The starting design is a nanobody that lies against a mostly helical surface of a phage tail assembly protein from Micrococcales, touching it with all three CDR loops and part of the framework. Nothing here has been measured: the structures and every effect on binding are a model's predictions.

The target sequence: MATRRTSEKPKYQVVDGKLHAQTPEGEIILPLRFKTKLIRAARDIKNGQGDELDQFFYIIDALGDFDTLAVIDELDFVEETTPLVMEFFKAFGEQQRATTGESRASSN

The starting nanobody: QVQLVEYGGGSVQAGGYLRLSCVASGSTFRFFAMGWYRQAPGKERELVASIFSDGSIYYADSVKGRFTISRDNAKNTVYLQMNSLKPEDTAVYYCAALESFIPGDFYWGQGTQVTVSS

Backbone model:
Amino acid sequence: MATRRTSEKPKYQVVDGKLHAQTPEGEIILPLRFKTKLIRAARDIKNGQGDELDQFFYIIDALGDFDTLAVIDELDFVEETTPLVMEFFKAFGEQQRATTGESRASSN
Amino acid sequence: QVQLVEYGGGSVQAGGYLRLSCVASGSTFRFFAMGWYRQAPGKERELVASIFSDGSIYYADSVKGRFTISRDNAKNTVYLQMNSLKPEDTAVYYCAALESFIPGDFYWGQGTQVTVSS
Repeated sequence: MATRRTSEKPKYQVVDGKLHAQTPEGEIILPLRFKTKLIRAARDIKNGQGDELDQFFYIIDALGDFDTLAVIDELDFVEETTPLVMEFFKAFGEQQRATTGESRASSN
Repeated sequence: QVQLVEYGGGSVQAGGYLRLSCVASGSTFRFFAMGWYRQAPGKERELVASIFSDGSIYYADSVKGRFTISRDNAKNTVYLQMNSLKPEDTAVYYCAALESFIPGDFYWGQGTQVTVSS
């Protein structure tokens, strides 16, 4: 009987070109557009034997948003951080295709 | 050139089980992460389960204890064992893979329909 109707926000949502993530530690809002310099630096990490987590955290640190970083640092790694990484790269890829027009905006 | 192909979808009664597989081709290297998303009619595509190369496994709350993800790196294949299926699990299930990051290295399969009738 006790069905909660307290939240209508999805756990992950792209709003105005930013990824909104609802977590037990608070809301995280990540941009999906970055200066070329940051993208080049993140790619250099991959070429230098870094992995996608290294690249994700490099980007997050470079934003300089200490409040967002503090929330991310308190997340359970497996339960909260790994899906956040998946959703970030998913949203980034979808944003790039929509803005370049290389693919249609329709979903699969 | 990377292709993901899903297998194992179909129709089953509530309480039943299905096993999905997703075979990756066109790449000779292991993906950093692989996973399963699903999309029900009129809803956004949602992450169901993922498995990272370091062995970290995530499940959405709605499937914990019922679904199991695993991967066979020698076959470039990821599996989703779905037990105790509910009508709410009815959706198109998509395989996803993250090979590297920025830009354009998030890959999708074409999807496989799973229908659970009460």

Numbering runs sequentially along each chain, not by an antibody scheme. In CDR2, F52 rests against the target's L53, T82, V85 and M86. In CDR3, L98, F101, I102 and F106 gather around the target's F89. From the framework, Y37 hydrogen-bonds to target E87 and K64 forms a salt bridge with target E79. Each variant edits the best design so far, the incumbent.

## D54N in CDR2

Would D54N change how the nanobody binds? Yes, it is predicted to bind more strongly, and the edit is kept. Aspartate only grazes target F77, while asparagine grazes both F77 and L53. Elsewhere, binder F106 gains a backbone hydrogen bond to target R97. Removing a negative charge near target D51 may help, but the contacts offer no clear explanation.

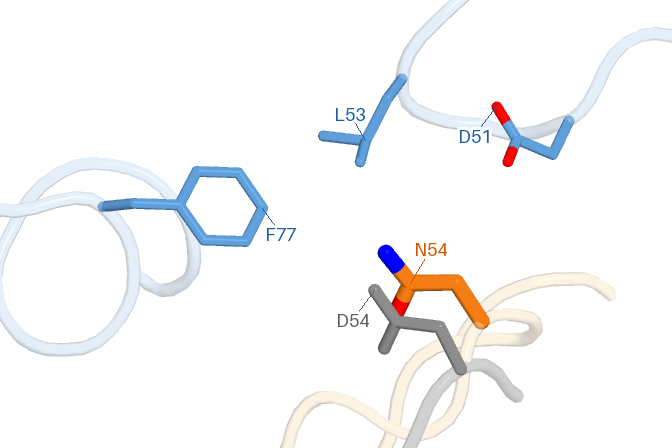
D54N beside target D51, L53 and F77, with the old side chain gray, the new one orange and target residues blue. Throughout, dashed lines are the polar contacts of just the one model drawn; the text counts only contacts that most of the models share.

## F52R in CDR2

How does F52R look for binding? Very poor: predicted binding deteriorates sharply, so F52 stays. The phenyl ring contacts target E52, L53, T82, V85 and M86, a largely nonpolar patch that probably suits a charged side chain badly. The arginine variant cannot be placed reliably, so its contacts are unknown.

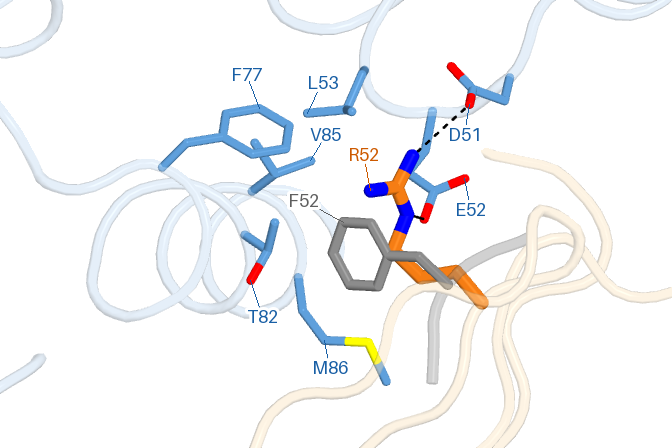
F52R with target E52, L53, T82, V85 and M86.

## L98W in CDR3

Could L98W cost the binder some grip? No, the modelled grip tightens, and W98 joins the incumbent. Leucine touches only target F89, whereas tryptophan reaches F92 too, suggesting that the broad indole covers this aromatic surface better. Next door, binder E99 gains a backbone hydrogen bond to target K46.

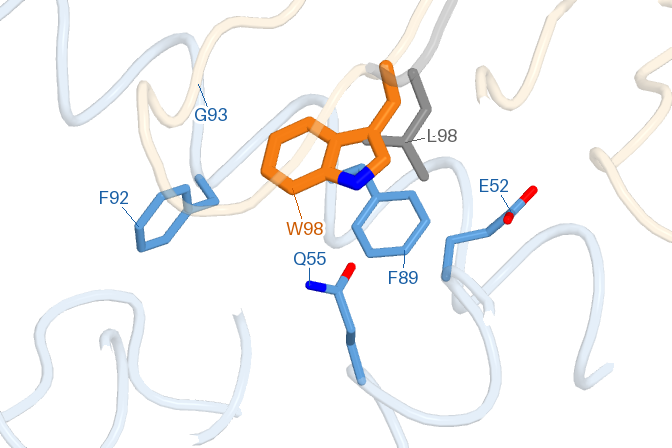
L98W with target Q55, F89 and F92.

## F106W in CDR3

Does F106W enhance affinity, reduce it or leave it alone? It is predicted to be about neutral, so F106 stays. Both rings lie against target M86, F89 and K90, and the backbone bond to R97 persists. Tryptophan also reaches target G93, to no evident benefit.

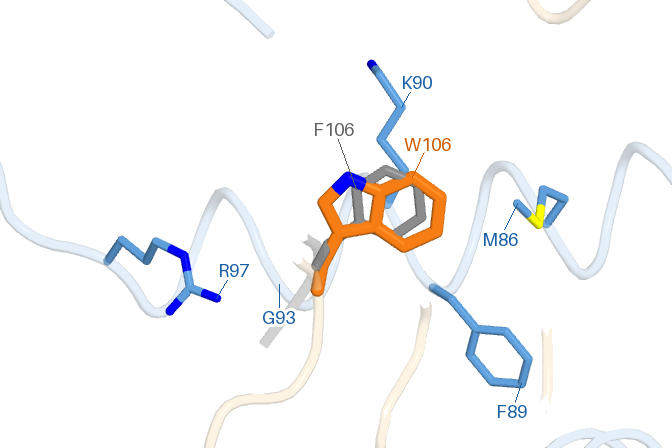
F106W with target M86, F89, K90, G93 and R97.

## S100N in CDR3

Would S100N bind any differently from the incumbent? Yes, computed binding is stronger, and the edit carries forward. Serine hydrogen-bonds to target Q55. Asparagine keeps that link, adds one to the backbone of target R43 and nestles against R43 and K46. Its amide seems well sized to bridge these sites. Binder W98 also gains a hydrogen bond to target Q55.

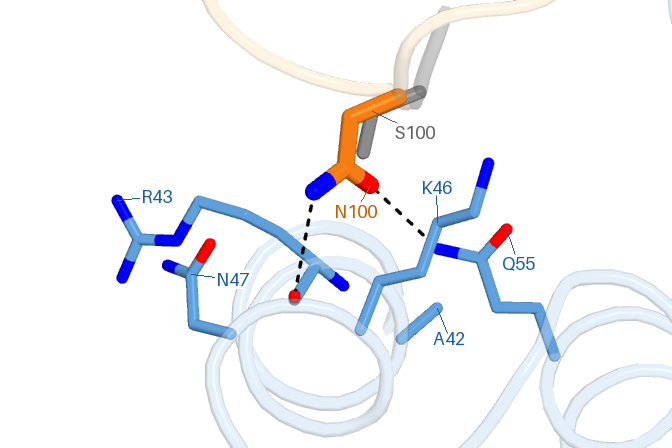
S100N with target R43, K46 and Q55.

## W98T in CDR3

How does binding fare with W98T? It is predicted to deteriorate greatly, and W98 stays. Threonine still touches target F89 but gives up F92 and the hydrogen bond to Q55, probably because it is too short. Binder N100 also loses its bond to the target's R43 backbone.

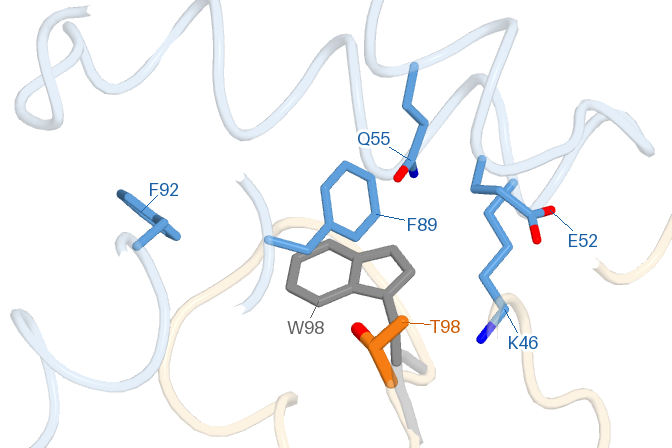
W98T with target Q55, F89 and F92.

## A33L in CDR1

Could A33L loosen the binder's hold? Yes, the predicted hold is far weaker, so alanine remains. Alanine touches target E52, and leucine adds M86, but binder F52 loses its own contact with that methionine. The larger side chain may be crowding a useful neighbour.

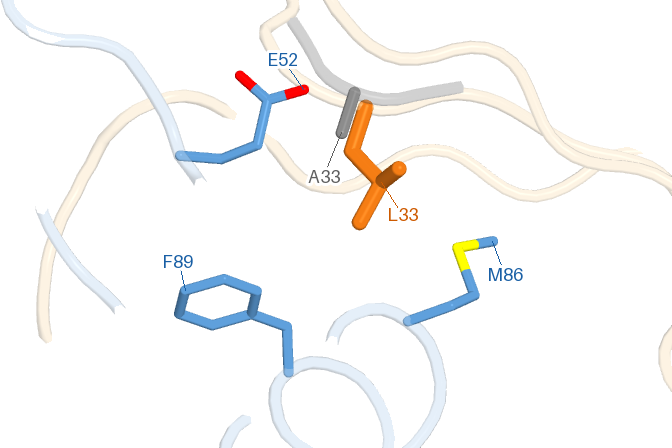
A33L with target E52, M86 and F89.

## W98L in CDR3

Is W98L affinity-enhancing, affinity-reducing or neutral? It is predicted to be strongly affinity-reducing, and is dropped. Restoring the original leucine keeps target F89 but loses F92 and the Q55 hydrogen bond, and the nanobody shifts on the target. With threonine also faring badly, the position appears to need tryptophan's reach as well as hydrophobicity.

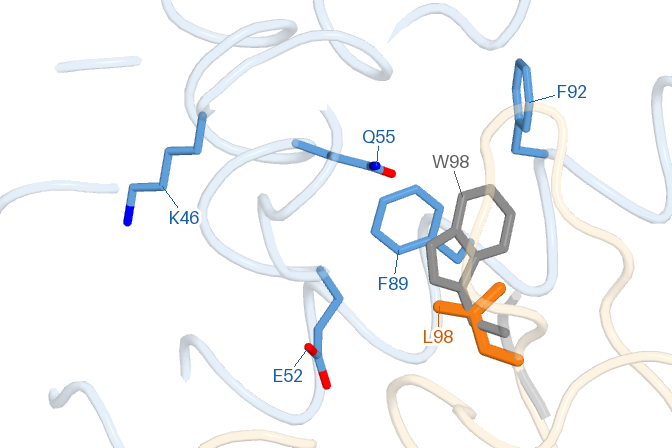
W98L with target Q55, F89 and F92.

## F106L in CDR3

Would F106L make a difference to binding? Yes, modelled binding is much weaker, and the incumbent stands. Leucine retains target K90 and the backbone bond to R97, but loses M86 and F89, and the binder sits differently. Since tryptophan is tolerated here, an aromatic face is probably what spans this patch.

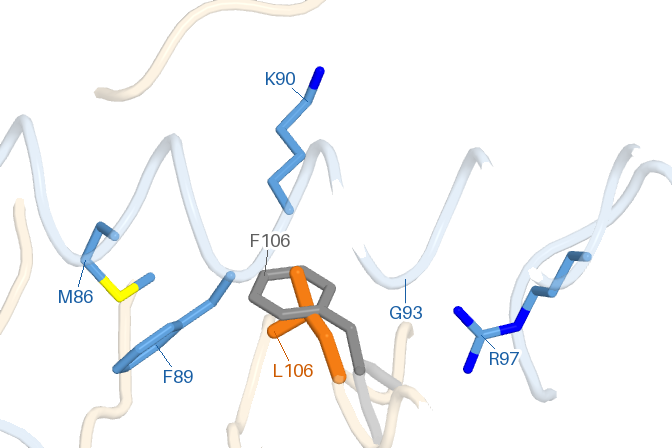
F106L with target M86, F89, K90 and R97.

## N100W in CDR3

What is the outlook for N100W? Poor: expected binding falls steeply, so N100 stays. Tryptophan leans on target Q55 without hydrogen-bonding to it, and asparagine's links to R43 and K46 disappear. Binder W98 and E99 lose their hydrogen bonds to the target too, suggesting that the bulk disturbs the loop.

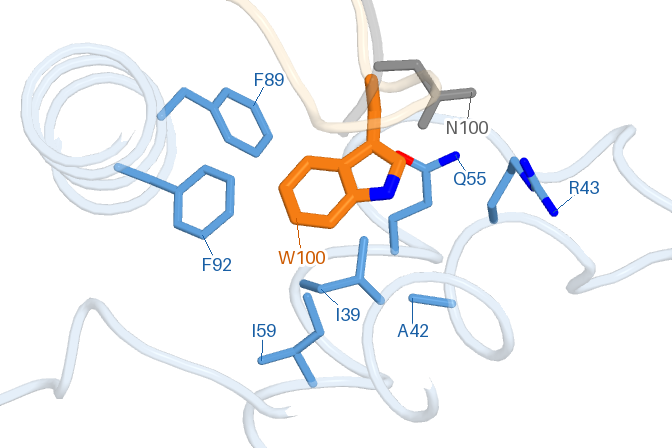
N100W with target A42, R43, Q55 and F89.

## N100Y in CDR3

Might N100Y cost some grip? Yes, the computed grip loosens greatly, and the edit is discarded. Tyrosine only brushes target Q55, replacing neither of asparagine's hydrogen bonds. Its hydroxyl can form such bonds in principle, but presumably sits too far out on the rigid ring.

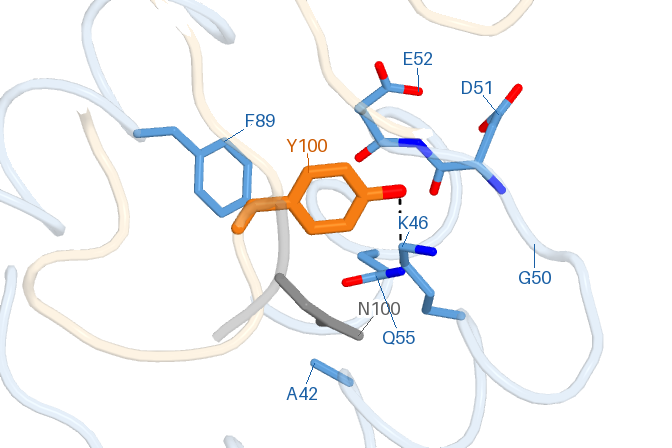
N100Y with target A42, K46, E52 and Q55.

## F52N in CDR2

Does F52N raise, lower or preserve affinity? It lowers predicted affinity by a wide margin, so F52 remains. No dependable binding arrangement emerges to compare with the ring's contacts around target L53, V85 and M86. Asparagine is uncharged, so the problem it shares with arginine is plausibly the loss of that nonpolar ring.

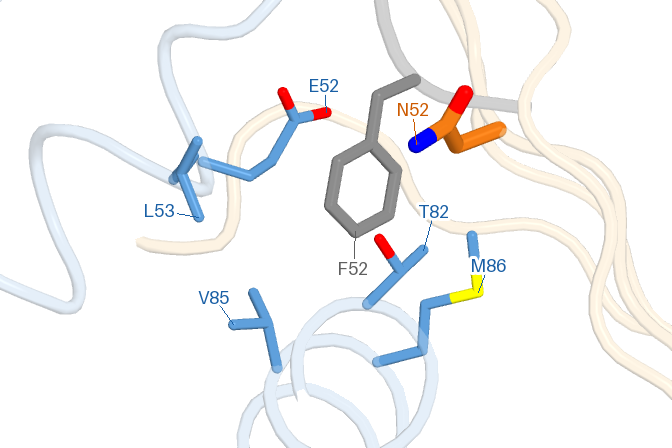
F52N with target E52, L53, T82, V85 and M86.

## Y58F in CDR2

Would Y58F alter binding? No, the prediction is essentially the same, and the incumbent keeps tyrosine. Either ring rests on target T82 and P83, with phenylalanine also touching E79. The hydroxyl seems to contribute little.

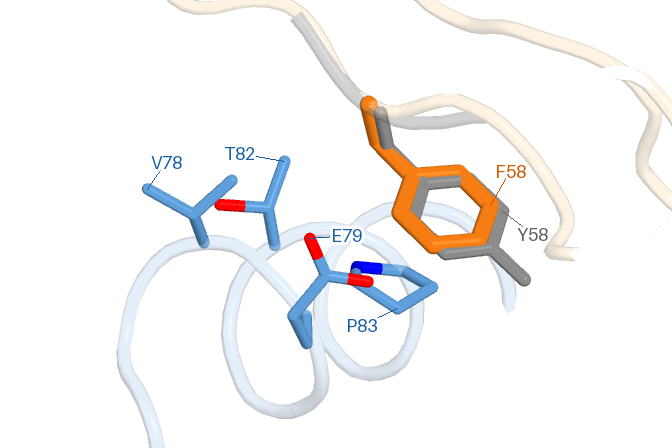
Y58F with target E79, T82 and P83.

## E99D in CDR3

How does E99D look? Unremarkable, with predicted binding about unchanged, so E99 stays. Both residues reach target K46 through a backbone hydrogen bond, which may explain why shortening the side chain hardly matters. Binder W98's bond to target Q55 and binder D105's salt bridge to target R97 vanish at no apparent net cost.

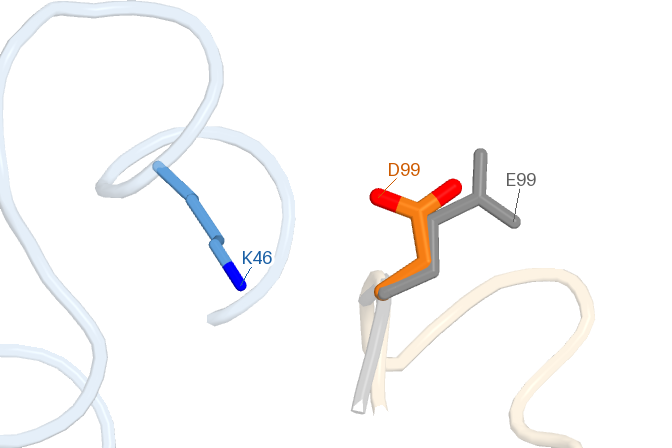
E99D with target K46.

## I102F in CDR3

Could I102F weaken the grip? No, the modelled grip stays much as before, and the edit is not adopted. Isoleucine contacts target I39 and R43, and phenylalanine adds R40. The smaller hydrophobic residue apparently already does what is useful here.

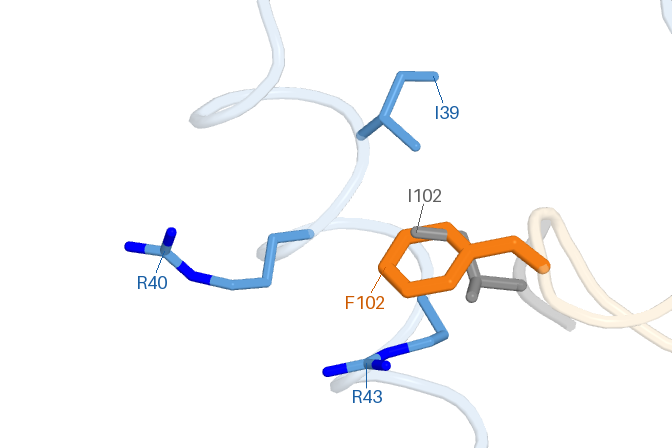
I102F with target I39, R40 and R43.

## D105E in CDR3

Is D105E a gain, a loss or neutral for affinity? Roughly neutral in the prediction, so D105 remains. Glutamate preserves the salt bridge with target R97 but loses contact with F92. Binder F106 loses its backbone bond to target R97 while binder P103 gains one to target Q96, perhaps an even trade.

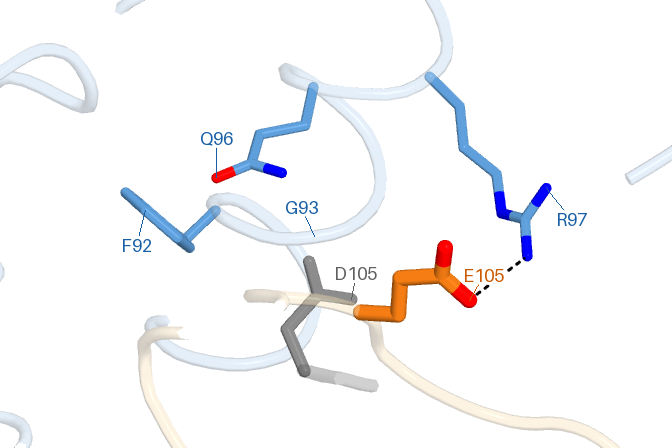
D105E with target F92, Q96 and R97.

## F52V in CDR2

Would F52V leave the nanobody binding differently? Yes, it is expected to bind far more weakly, and F52 is retained. Valine merely skims target E52 and T82, losing the ring's contacts with L53, V85 and M86. Being nonpolar is apparently not enough without the size to cover the patch.

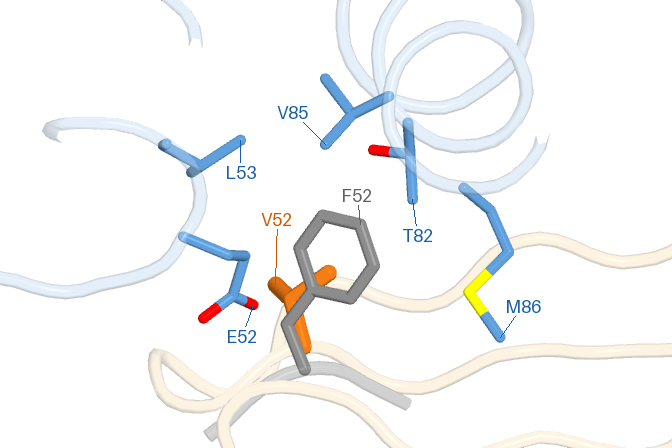
F52V with target E52, L53, T82, V85 and M86.

## N100E in CDR3

How does N100E look for binding? Very poor: computed binding drops sharply, and N100 stays. Despite the positive charges of target R43 and K46, glutamate only grazes R43 and makes neither of asparagine's hydrogen bonds. It is longer and its carboxylate cannot donate a hydrogen bond, which may explain the mismatch.

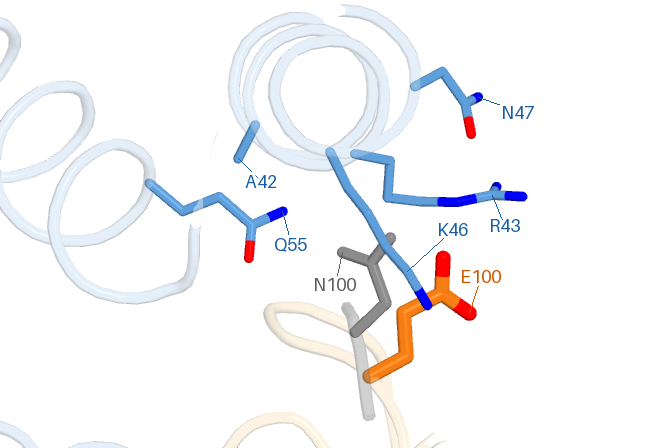
N100E with target R43, K46 and Q55.

## What this target wants

The best design is D54N/L98W/S100N. It is predicted to bind far better than the start, with a confidently modelled interface.

Its sequence: QVQLVEYGGGSVQAGGYLRLSCVASGSTFRFFAMGWYRQAPGKERELVASIFSNGSIYYADSVKGRFTISRDNAKNTVYLQMNSLKPEDTAVYYCAAWENFIPGDFYWGQGTQVTVSS

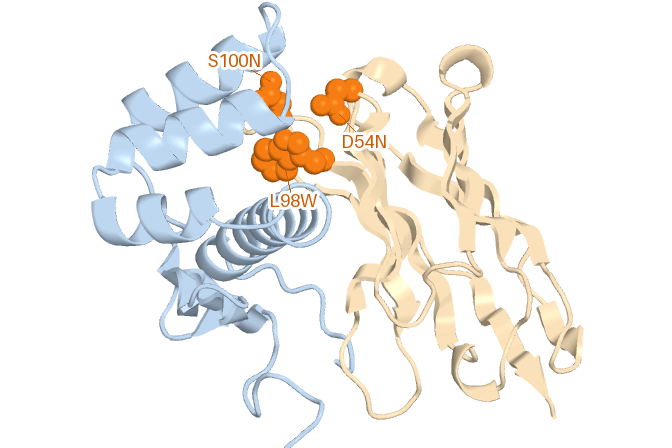
The final complex, with the target pale blue, the binder pale orange and the D54N/L98W/S100N side chains as orange spheres.

The predictions favor aromatic side chains over the target's nonpolar surface: binder F52 against target L53, V85 and M86, binder W98 against target F89 and F92, and phenylalanine or tryptophan at binder position 106 against target M86, F89 and K90. At binder position 100 they favor a compact, neutral hydrogen-bonding residue, with asparagine linking target Q55 to the R43 backbone. Asparagine is also preferred to aspartate at binder position 54, for less clear reasons. Binder F101 sits among the target's hydrophobic residues, though no variant tests it.

The conservative edits at binder positions 58, 99, 102 and 105 make little predicted difference. What the predictions disfavor is replacing the rings at 52, 98 or 106 with smaller or polar side chains, putting a bulky ring or an acid at 100, and enlarging A33 to leucine.